The target is the Trigger factor C-terminal domain-containing protein from Youngiibacter fragilis.

Target sequence: MIIPEDGNMADTVIEKYVQAQEVDVPEDMFEEELRLLLIEEAHRAQYSSFLTGEFRILTPEEKSEAYEALKKIAYLNIKTELVIKNIIEDQHIEVTKEELEEEAYGISLRQNVTLEQIKDFFGEDLSALRQDVLAKKAEKYIRSLTG

Starting minibinder: MSEREREIIEELKELFPEYERRLKRLSKRILREGGSSIRSSTRKRFRRLVIIFWRIRAILEEVDRNGGEIPYRRFVLLVIYAYEFYFLAELLER

Backbone model:
Amino acid sequence: MIIPEDGNMADTVIEKYVQAQEVDVPEDMFEEELRLLLIEEAHRAQYSSFLTGEFRILTPEEKSEAYEALKKIAYLNIKTELVIKNIIEDQHIEVTKEELEEEAYGISLRQNVTLEQIKDFFGEDLSALRQDVLAKKAEKYIRSLTG
Amino acid sequence: MSEREREIIEELKELFPEYERRLKRLSKRILREGGSSIRSSTRKRFRRLVIIFWRIRAILEEVDRNGGEIPYRRFVLLVIYAYEFYFLAELLER
Repeated sequence: MIIPEDGNMADTVIEKYVQAQEVDVPEDMFEEELRLLLIEEAHRAQYSSFLTGEFRILTPEEKSEAYEALKKIAYLNIKTELVIKNIIEDQHIEVTKEELEEEAYGISLRQNVTLEQIKDFFGEDLSALRQDVLAKKAEKYIRSLTG
Repeated sequence: MSEREREIIEELKELFPEYERRLKRLSKRILREGGSSIRSSTRKRFRRLVIIFWRIRAILEEVDRNGGEIPYRRFVLLVIYAYEFYFLAELLER
């Protein structure tokens, strides 16, 4: 399972809102996300074995349960993405330069890096962070509906 | 540290500029395609890759500060991050 860097993507409020929405999840998007999750889970298991020195072989039943869990996660991930995209469009959510800089400052503190190092990969104008900030604002919008 | 562990660190130091180049190419692709056309999962994985890159750099700098030595636990972490970088970069490049 991928743990989001900011730690809030599995929020129960957001999940309940998303599950209530009538949004079709395209099969190709679901299958791609599931493929990625399966690859990452295999890597995580290998990584855990390396750290602990313990190798564990899952039973067929355990493998089936893990697979079903990843399918549910993949589906929810794609549905969340589509719901968030719809909210951004429908509510005309925008992001300011100051909001991008605030996001970059947060990254710099958490990762102990400079703003220049962040700009090296996310753009001099920080434009590669734009959609992450938009998604955060859409989630805040969702929380405001339930409060 | 063993001779083998030092050899692995030196190999990673030699590879590190290529890690940076791969990451910059991915960055240019992300920036060129703009936000709305790129899947959220791709953006999140790219951000994770950048963080892994920074962590590798930090450990390699730690090696230099300590005269070529780091605790075994930090060496293991370096190898894991290098493996994760390779894997995630390949995933994103495809």

All structures and outcomes here were predicted computationally, and none has been tested experimentally.

The first candidate changed the binder's Lys24 to Arg, Arg43 to Glu, Ile51 to Leu and Tyr83 to Lys. On the target, the old residues had respectively touched Phe121, salt-bridged Asp132, rested against Gln111 and hydrogen-bonded to Gln46. It was expected to be a weaker binder than the starting design, which remained the current lead. Arg24 gained a salt bridge to target Asp120, but Lys83 lost the hydrogen bond, and Glu43, despite new backbone hydrogen bonds, probably repelled target Asp132.

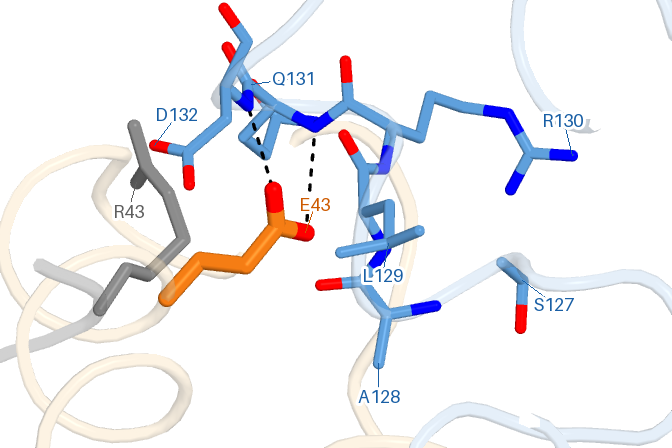
Arg43 to Glu near target Gln131 and Asp132, with the old side chain gray, the new one orange and target residues blue. Throughout, dashed lines are the polar contacts of just the one model drawn; a bond that most other predictions lack is treated as absent in the text.

Next came Arg45 to Tyr, Arg47 to Thr, Ile80 to Ala and Glu84 to Asp. Arg45 had paired with target Glu33 and Glu40, and Arg47 with target Glu103 and Asp132. Ile80 had covered target Tyr47, Phe50 and Leu51, while Glu84 made little contact. The prediction was a weaker binder. Thr47 still hydrogen-bonded to target Asp132, but losing both arginines' salt bridges likely hurt.

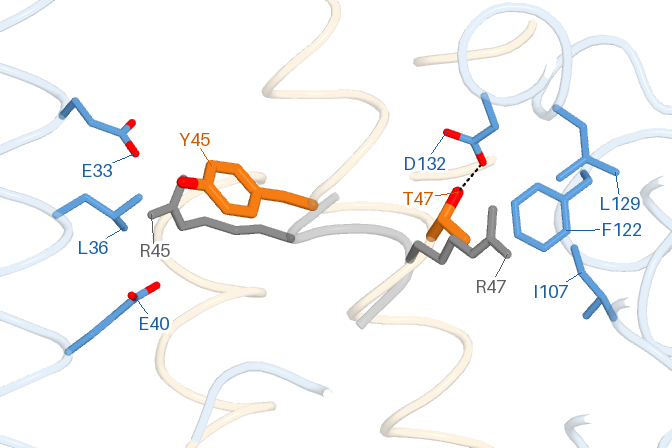
Arg47 to Thr and Arg45 to Tyr, with target Glu33, Glu40 and Asp132.

Ser27 to Thr, Arg47 to Leu and Phe87 to Arg followed. Ser27 had hydrogen-bonded to the backbone of target Phe121, and Phe87 had lain against target Ile39 and His43. This too was expected to be a weaker binder. The hydrogen bond, the Ile39 contact and Arg47's salt bridges all disappeared, and any of those losses could have mattered.

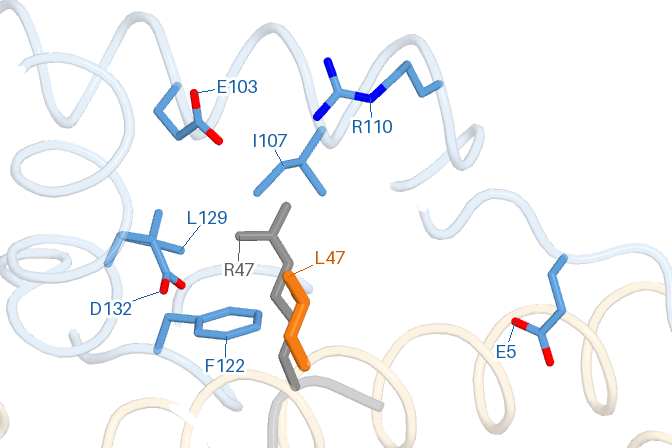
Arg47 to Leu near target Glu103, Phe122 and Asp132.

Another candidate combined Glu20 to Leu, Leu23 to His, Leu31 to Trp and Ile80 to Val. Glu20 had no regular partner, Leu23 touched target Phe121, and Leu31 touched target Gly123 and Ala128. A much weaker binder was predicted. Trp31 reached more of the target, but binder Lys24 lost target Phe121 and Val80 lost target Leu51. The polar His23 may also have suited that phenylalanine less than leucine did.

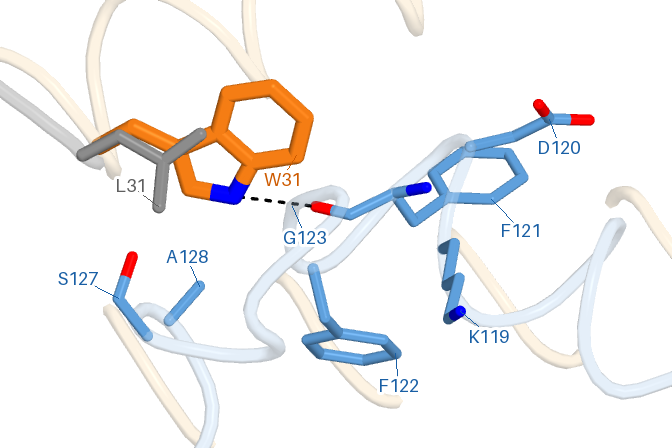
Leu31 to Trp beside target Phe121, Gly123 and Ala128.

Lys44 to Phe, Arg47 to Asn, Val50 to Tyr and Glu84 to Tyr came together. Val50 had sat against target Phe121 and Phe122, whereas Lys44 lacked a stable contact. The candidate was expected to be a far weaker binder. Tyr50 kept only target Phe122, and Asn47 offered a hydrogen bond in place of salt bridges, so both packing and charge pairing probably suffered.

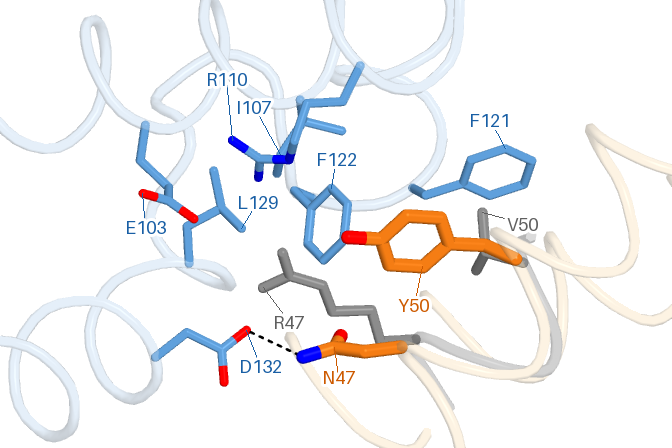
Arg47 to Asn and Val50 to Tyr, with target Phe121, Phe122 and Asp132.

The next set was Ser36 to Gly, Arg45 to Tyr and Glu84 to Asp. Ser36 had only grazed target Gln131, leaving the salt-bridging Arg45 as the one firmly engaged residue. Predicted binding was about unchanged. Tyr45 hydrogen-bonded to target Glu40, Asp84 to target Met1 and His43, and binder Arg48 took up a salt bridge with Glu40, which plausibly compensated.

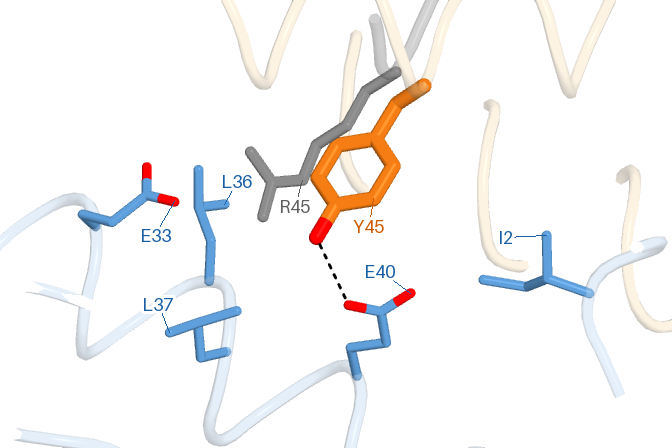
Arg45 to Tyr near target Glu33, Leu36 and Glu40.

Arg47 to Lys, Val50 to Phe and Phe53 to His altered three residues that had touched target Phe121, Phe122 or both. The result was expected to be a much weaker binder. Lys47 kept the salt bridge to target Glu103 but not Asp132, His53 lost contact, and binder Trp54 left target Ile107, Gln111 and Ile118. Phe50 now reached Ile118 and may have crowded the tryptophan out.

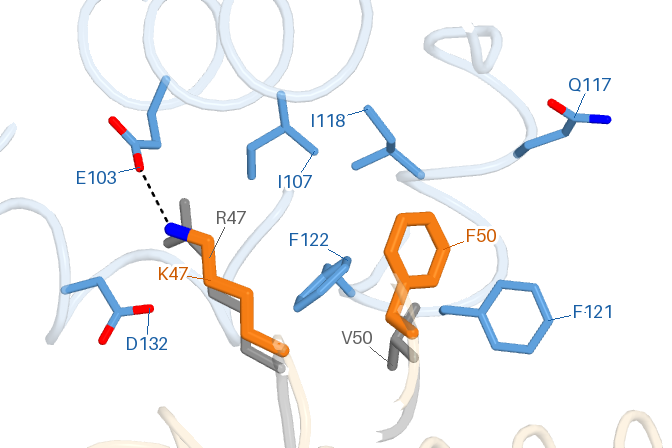
Arg47 to Lys and Val50 to Phe, with target Glu103, Ile118 and Phe121.

Then came Gly35 to Ser, Ser40 to Ala and Ser41 to Arg. Gly35 and Ser41 had hardly met the target, and Ser40 hydrogen-bonded through its backbone to target Glu81. This candidate was expected to be a stronger binder and became the current lead, carrying all three mutations forward. Ser35 hydrogen-bonded to the backbone of target Ser127 and Gln131, Arg41 salt-bridged target Glu33, and Ala40 kept the backbone bond. The gain likely came from giving two underused positions polar partners.

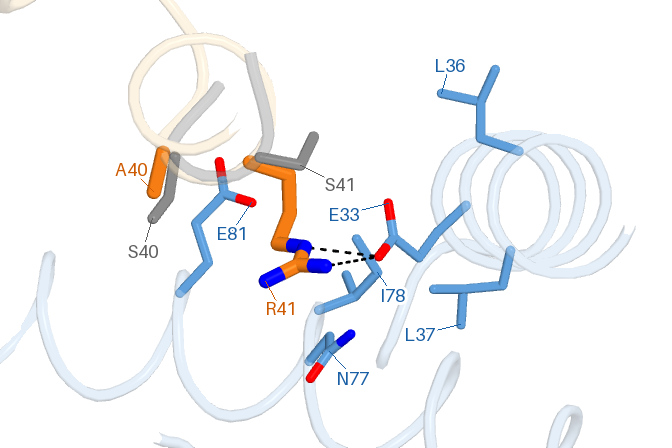
Ser41 to Arg and Ser40 to Ala near target Glu33, Asn77 and Glu81.

That lead received Glu20 to Lys, Ser27 to Asn, Lys44 to Leu and Arg55 to Gln. In it, Lys44 touched target Asp6, and Arg55 brushed target Pro4 and Gln111. The prediction was a much weaker binder. Asn27 kept its hydrogen bond, and Lys20 and Gln55 gained polar partners, while Leu44 lost contact and binder Ser35 lost target Ser127. These mixed changes did not explain so large a drop.

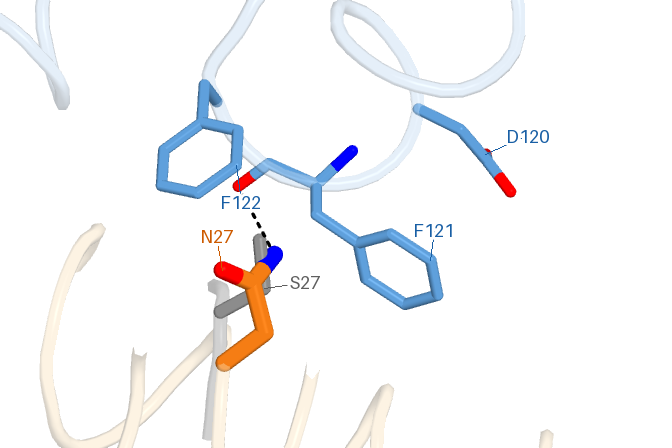
Ser27 to Asn beside target Asp120, Phe121 and Phe122.

Leu31 to Phe was tried with Arg48 to Asn, Arg73 to Thr and Arg94 to Tyr. Only Leu31 had packed appreciably, though Arg94 sat near the like-charged target Arg35. The candidate was expected to bind about as well as the current lead. Phe31 kept target Ala128 and the other new residues made no lasting contacts, suggesting those arginines contributed little.

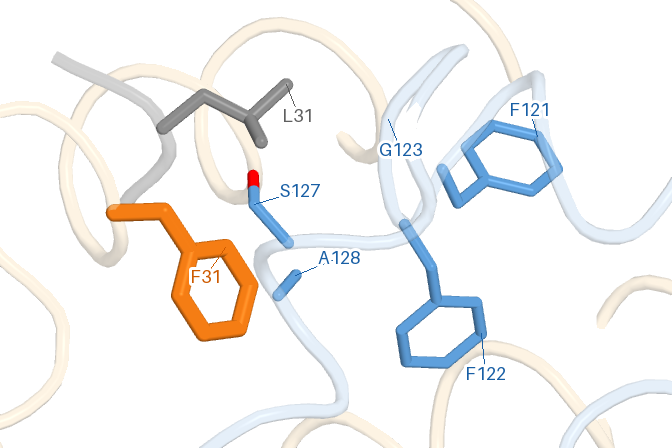
Leu31 to Phe near target Gly123 and Ala128.

The following candidate carried Ser36 to Lys, Arg43 to Gln and Val76 to Phe. Ser36 and Arg43 had touched target Gln131, Arg43 also pairing with target Asp132, and Val76 had skimmed target Phe50 and Leu51. A weaker binder was expected. Gln43 hydrogen-bonded to the target backbone and Phe76 met target Leu51, apparently too little to offset the lost salt bridge and binder Ser35's rearranged bonds.

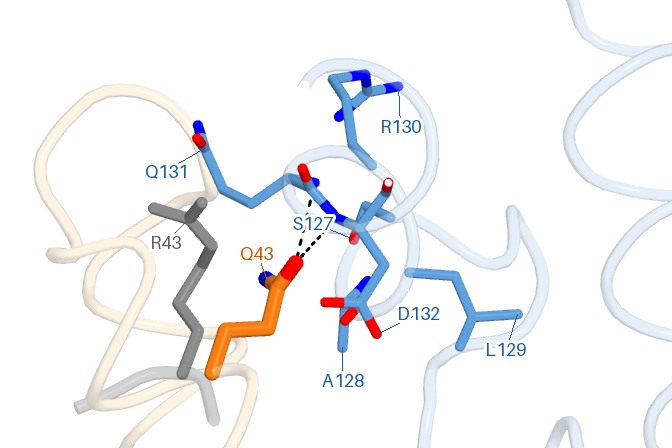
Arg43 to Gln with target Ala128, Gln131 and Asp132.

Arg43 to Val came with Arg55 to Met, Arg73 to Glu and Glu84 to Asp. Besides Arg43, only Glu84 had been well engaged, against target Ile3 and His43. Again the expected result was a weaker binder. Asp84 kept only Ile3, and Val43 only target Gln131. Every Arg43 replacement had lost the bridge to target Asp132, pointing to the positive charge, although none was tested alone.

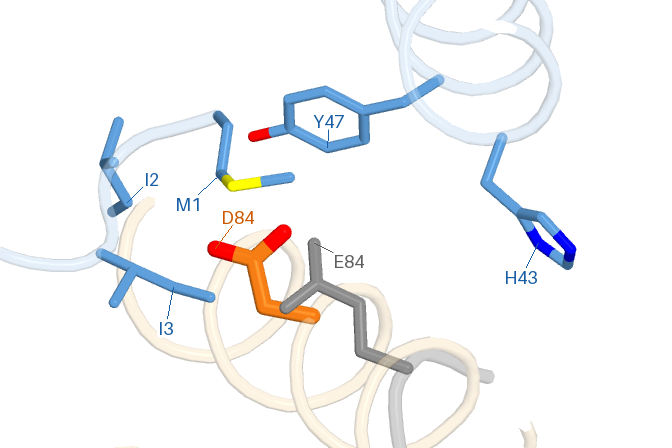
Glu84 to Asp near target Ile3, His43 and Tyr47.

Ser27 to Asp, Leu31 to Ala, Ile51 to Thr and Val76 to His changed residues lying at target Phe121, Ala128, Gln111 and Leu51, respectively. This was expected to be a far weaker binder. Asp27 lost the backbone hydrogen bond and the other three made little or no contact, so smaller or more polar side chains probably left the surface poorly covered.

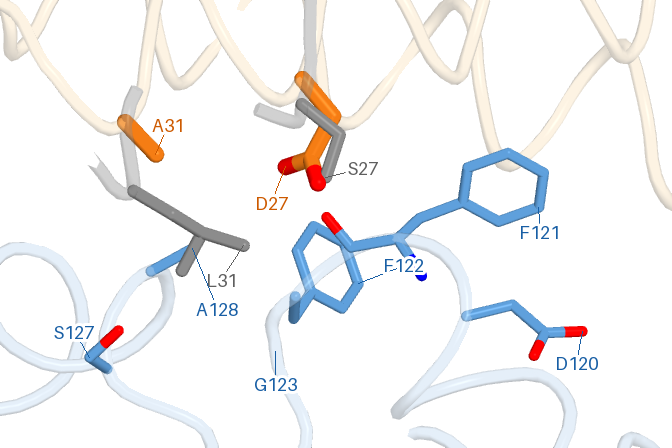
Ser27 to Asp and Leu31 to Ala, with target Phe121, Gly123 and Ala128.

Next were Arg39 to Ser, Arg41 to Ser, Arg45 to Tyr and Ile51 to Phe. Between them, the arginines had salt-bridged target Glu81, Glu33 and Glu40, while Ile51 touched target Gln111. Expected binding stayed roughly level. Ser41 and Tyr45 hydrogen-bonded to target Glu33 and Glu40, Phe51 added target Ile107, and binder Trp54 gained target Gln117 and Phe121. Broader packing may have balanced the missing salt bridges.

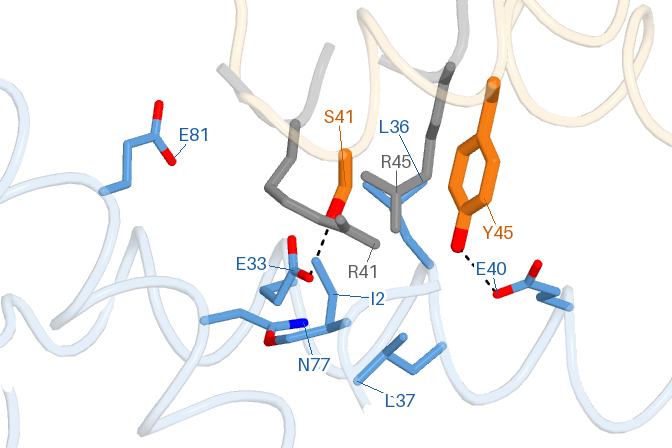
Arg45 to Tyr and Arg41 to Ser near target Glu33, Leu36 and Glu40.

Another combination was Ser36 to Gly, Arg45 to Tyr, Ile51 to Phe and Ile80 to Ala, at residues whose target partners included Gln131, Glu40, Gln111 and Tyr47, respectively. Expected to be a stronger binder, it became the current lead with all four mutations. Phe51 again reached target Ile107, and Ala80 kept only target Tyr47. Tyr45 lay against target Glu40, which binder Arg41 now salt-bridged. Retaining Arg39 and Arg41 plausibly let the extra packing become a net gain.

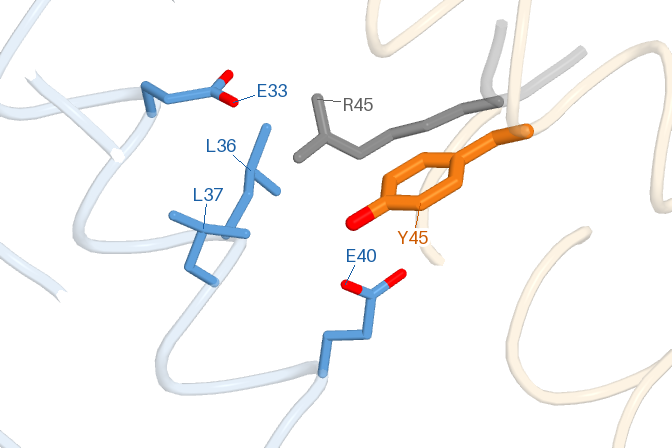
Arg45 to Tyr with target Glu33, Leu36 and Glu40.

On that background came Arg39 to Phe, Phe51 to Leu, Ala80 to Asn and Arg94 to Leu. Arg39 had paired with target Glu33 and Glu81, Phe51 had spanned target Ile107 and Gln111, Ala80 had touched target Tyr47, and Arg94 was unengaged. A much weaker binder was predicted. Asn80 hydrogen-bonded to Tyr47, but Phe39 kept only target Met29 and Leu51 only Gln111, losses that likely dominated.

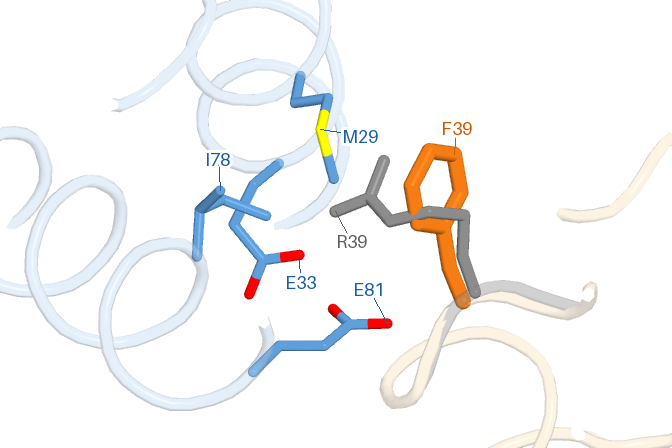
Arg39 to Phe near target Met29, Glu33 and Glu81.

The best design overall carried Gly35 to Ser, Ser36 to Gly, Ser40 to Ala, Ser41 to Arg, Arg45 to Tyr, Ile51 to Phe and Ile80 to Ala. It was expected to be a stronger binder than the start, and its interface was predicted with confidence.

Final sequence: MSEREREIIEELKELFPEYERRLKRLSKRILREGSGSIRARTRKYFRRLVFIFWRIRAILEEVDRNGGEIPYRRFVLLVAYAYEFYFLAELLER

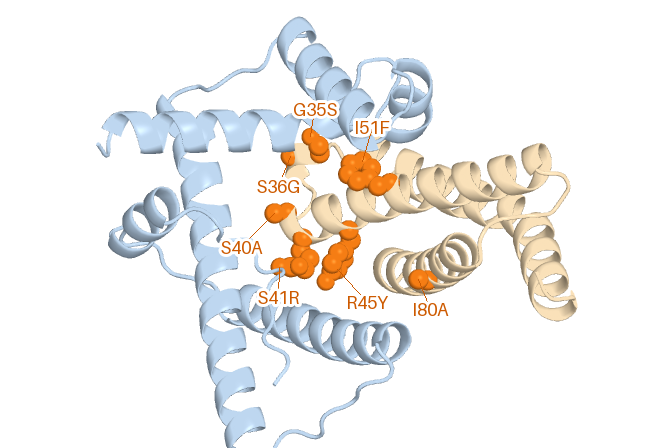
The final complex, with the target pale blue, the binder pale orange and mutated side chains as orange spheres.

Since mutations always came in groups, the lessons for single positions are inferences. The predictions favored hydrophobic cover for target Phe121 and Phe122 from binder Leu23, Phe46, Val50 and Phe53, with aromatic Phe51 and Trp54 over target Ile107 and Gln111. They also favored arginines facing the target's acids: binder Arg43 and Arg47 at Asp132, and binder Arg39 and Arg41 at Glu33, Glu40 and Glu81. Serines at binder positions 27 and 35 supplied hydrogen bonds to the target backbone, and leucine or phenylalanine suited position 31. Tyrosine was accepted at binder position 45, though not in the candidate that also lost Arg47. The predictions went against every candidate that replaced binder Ser27, Arg43 or Arg47, enlarged Val50, or put alanine or tryptophan at position 31, even when new contacts appeared.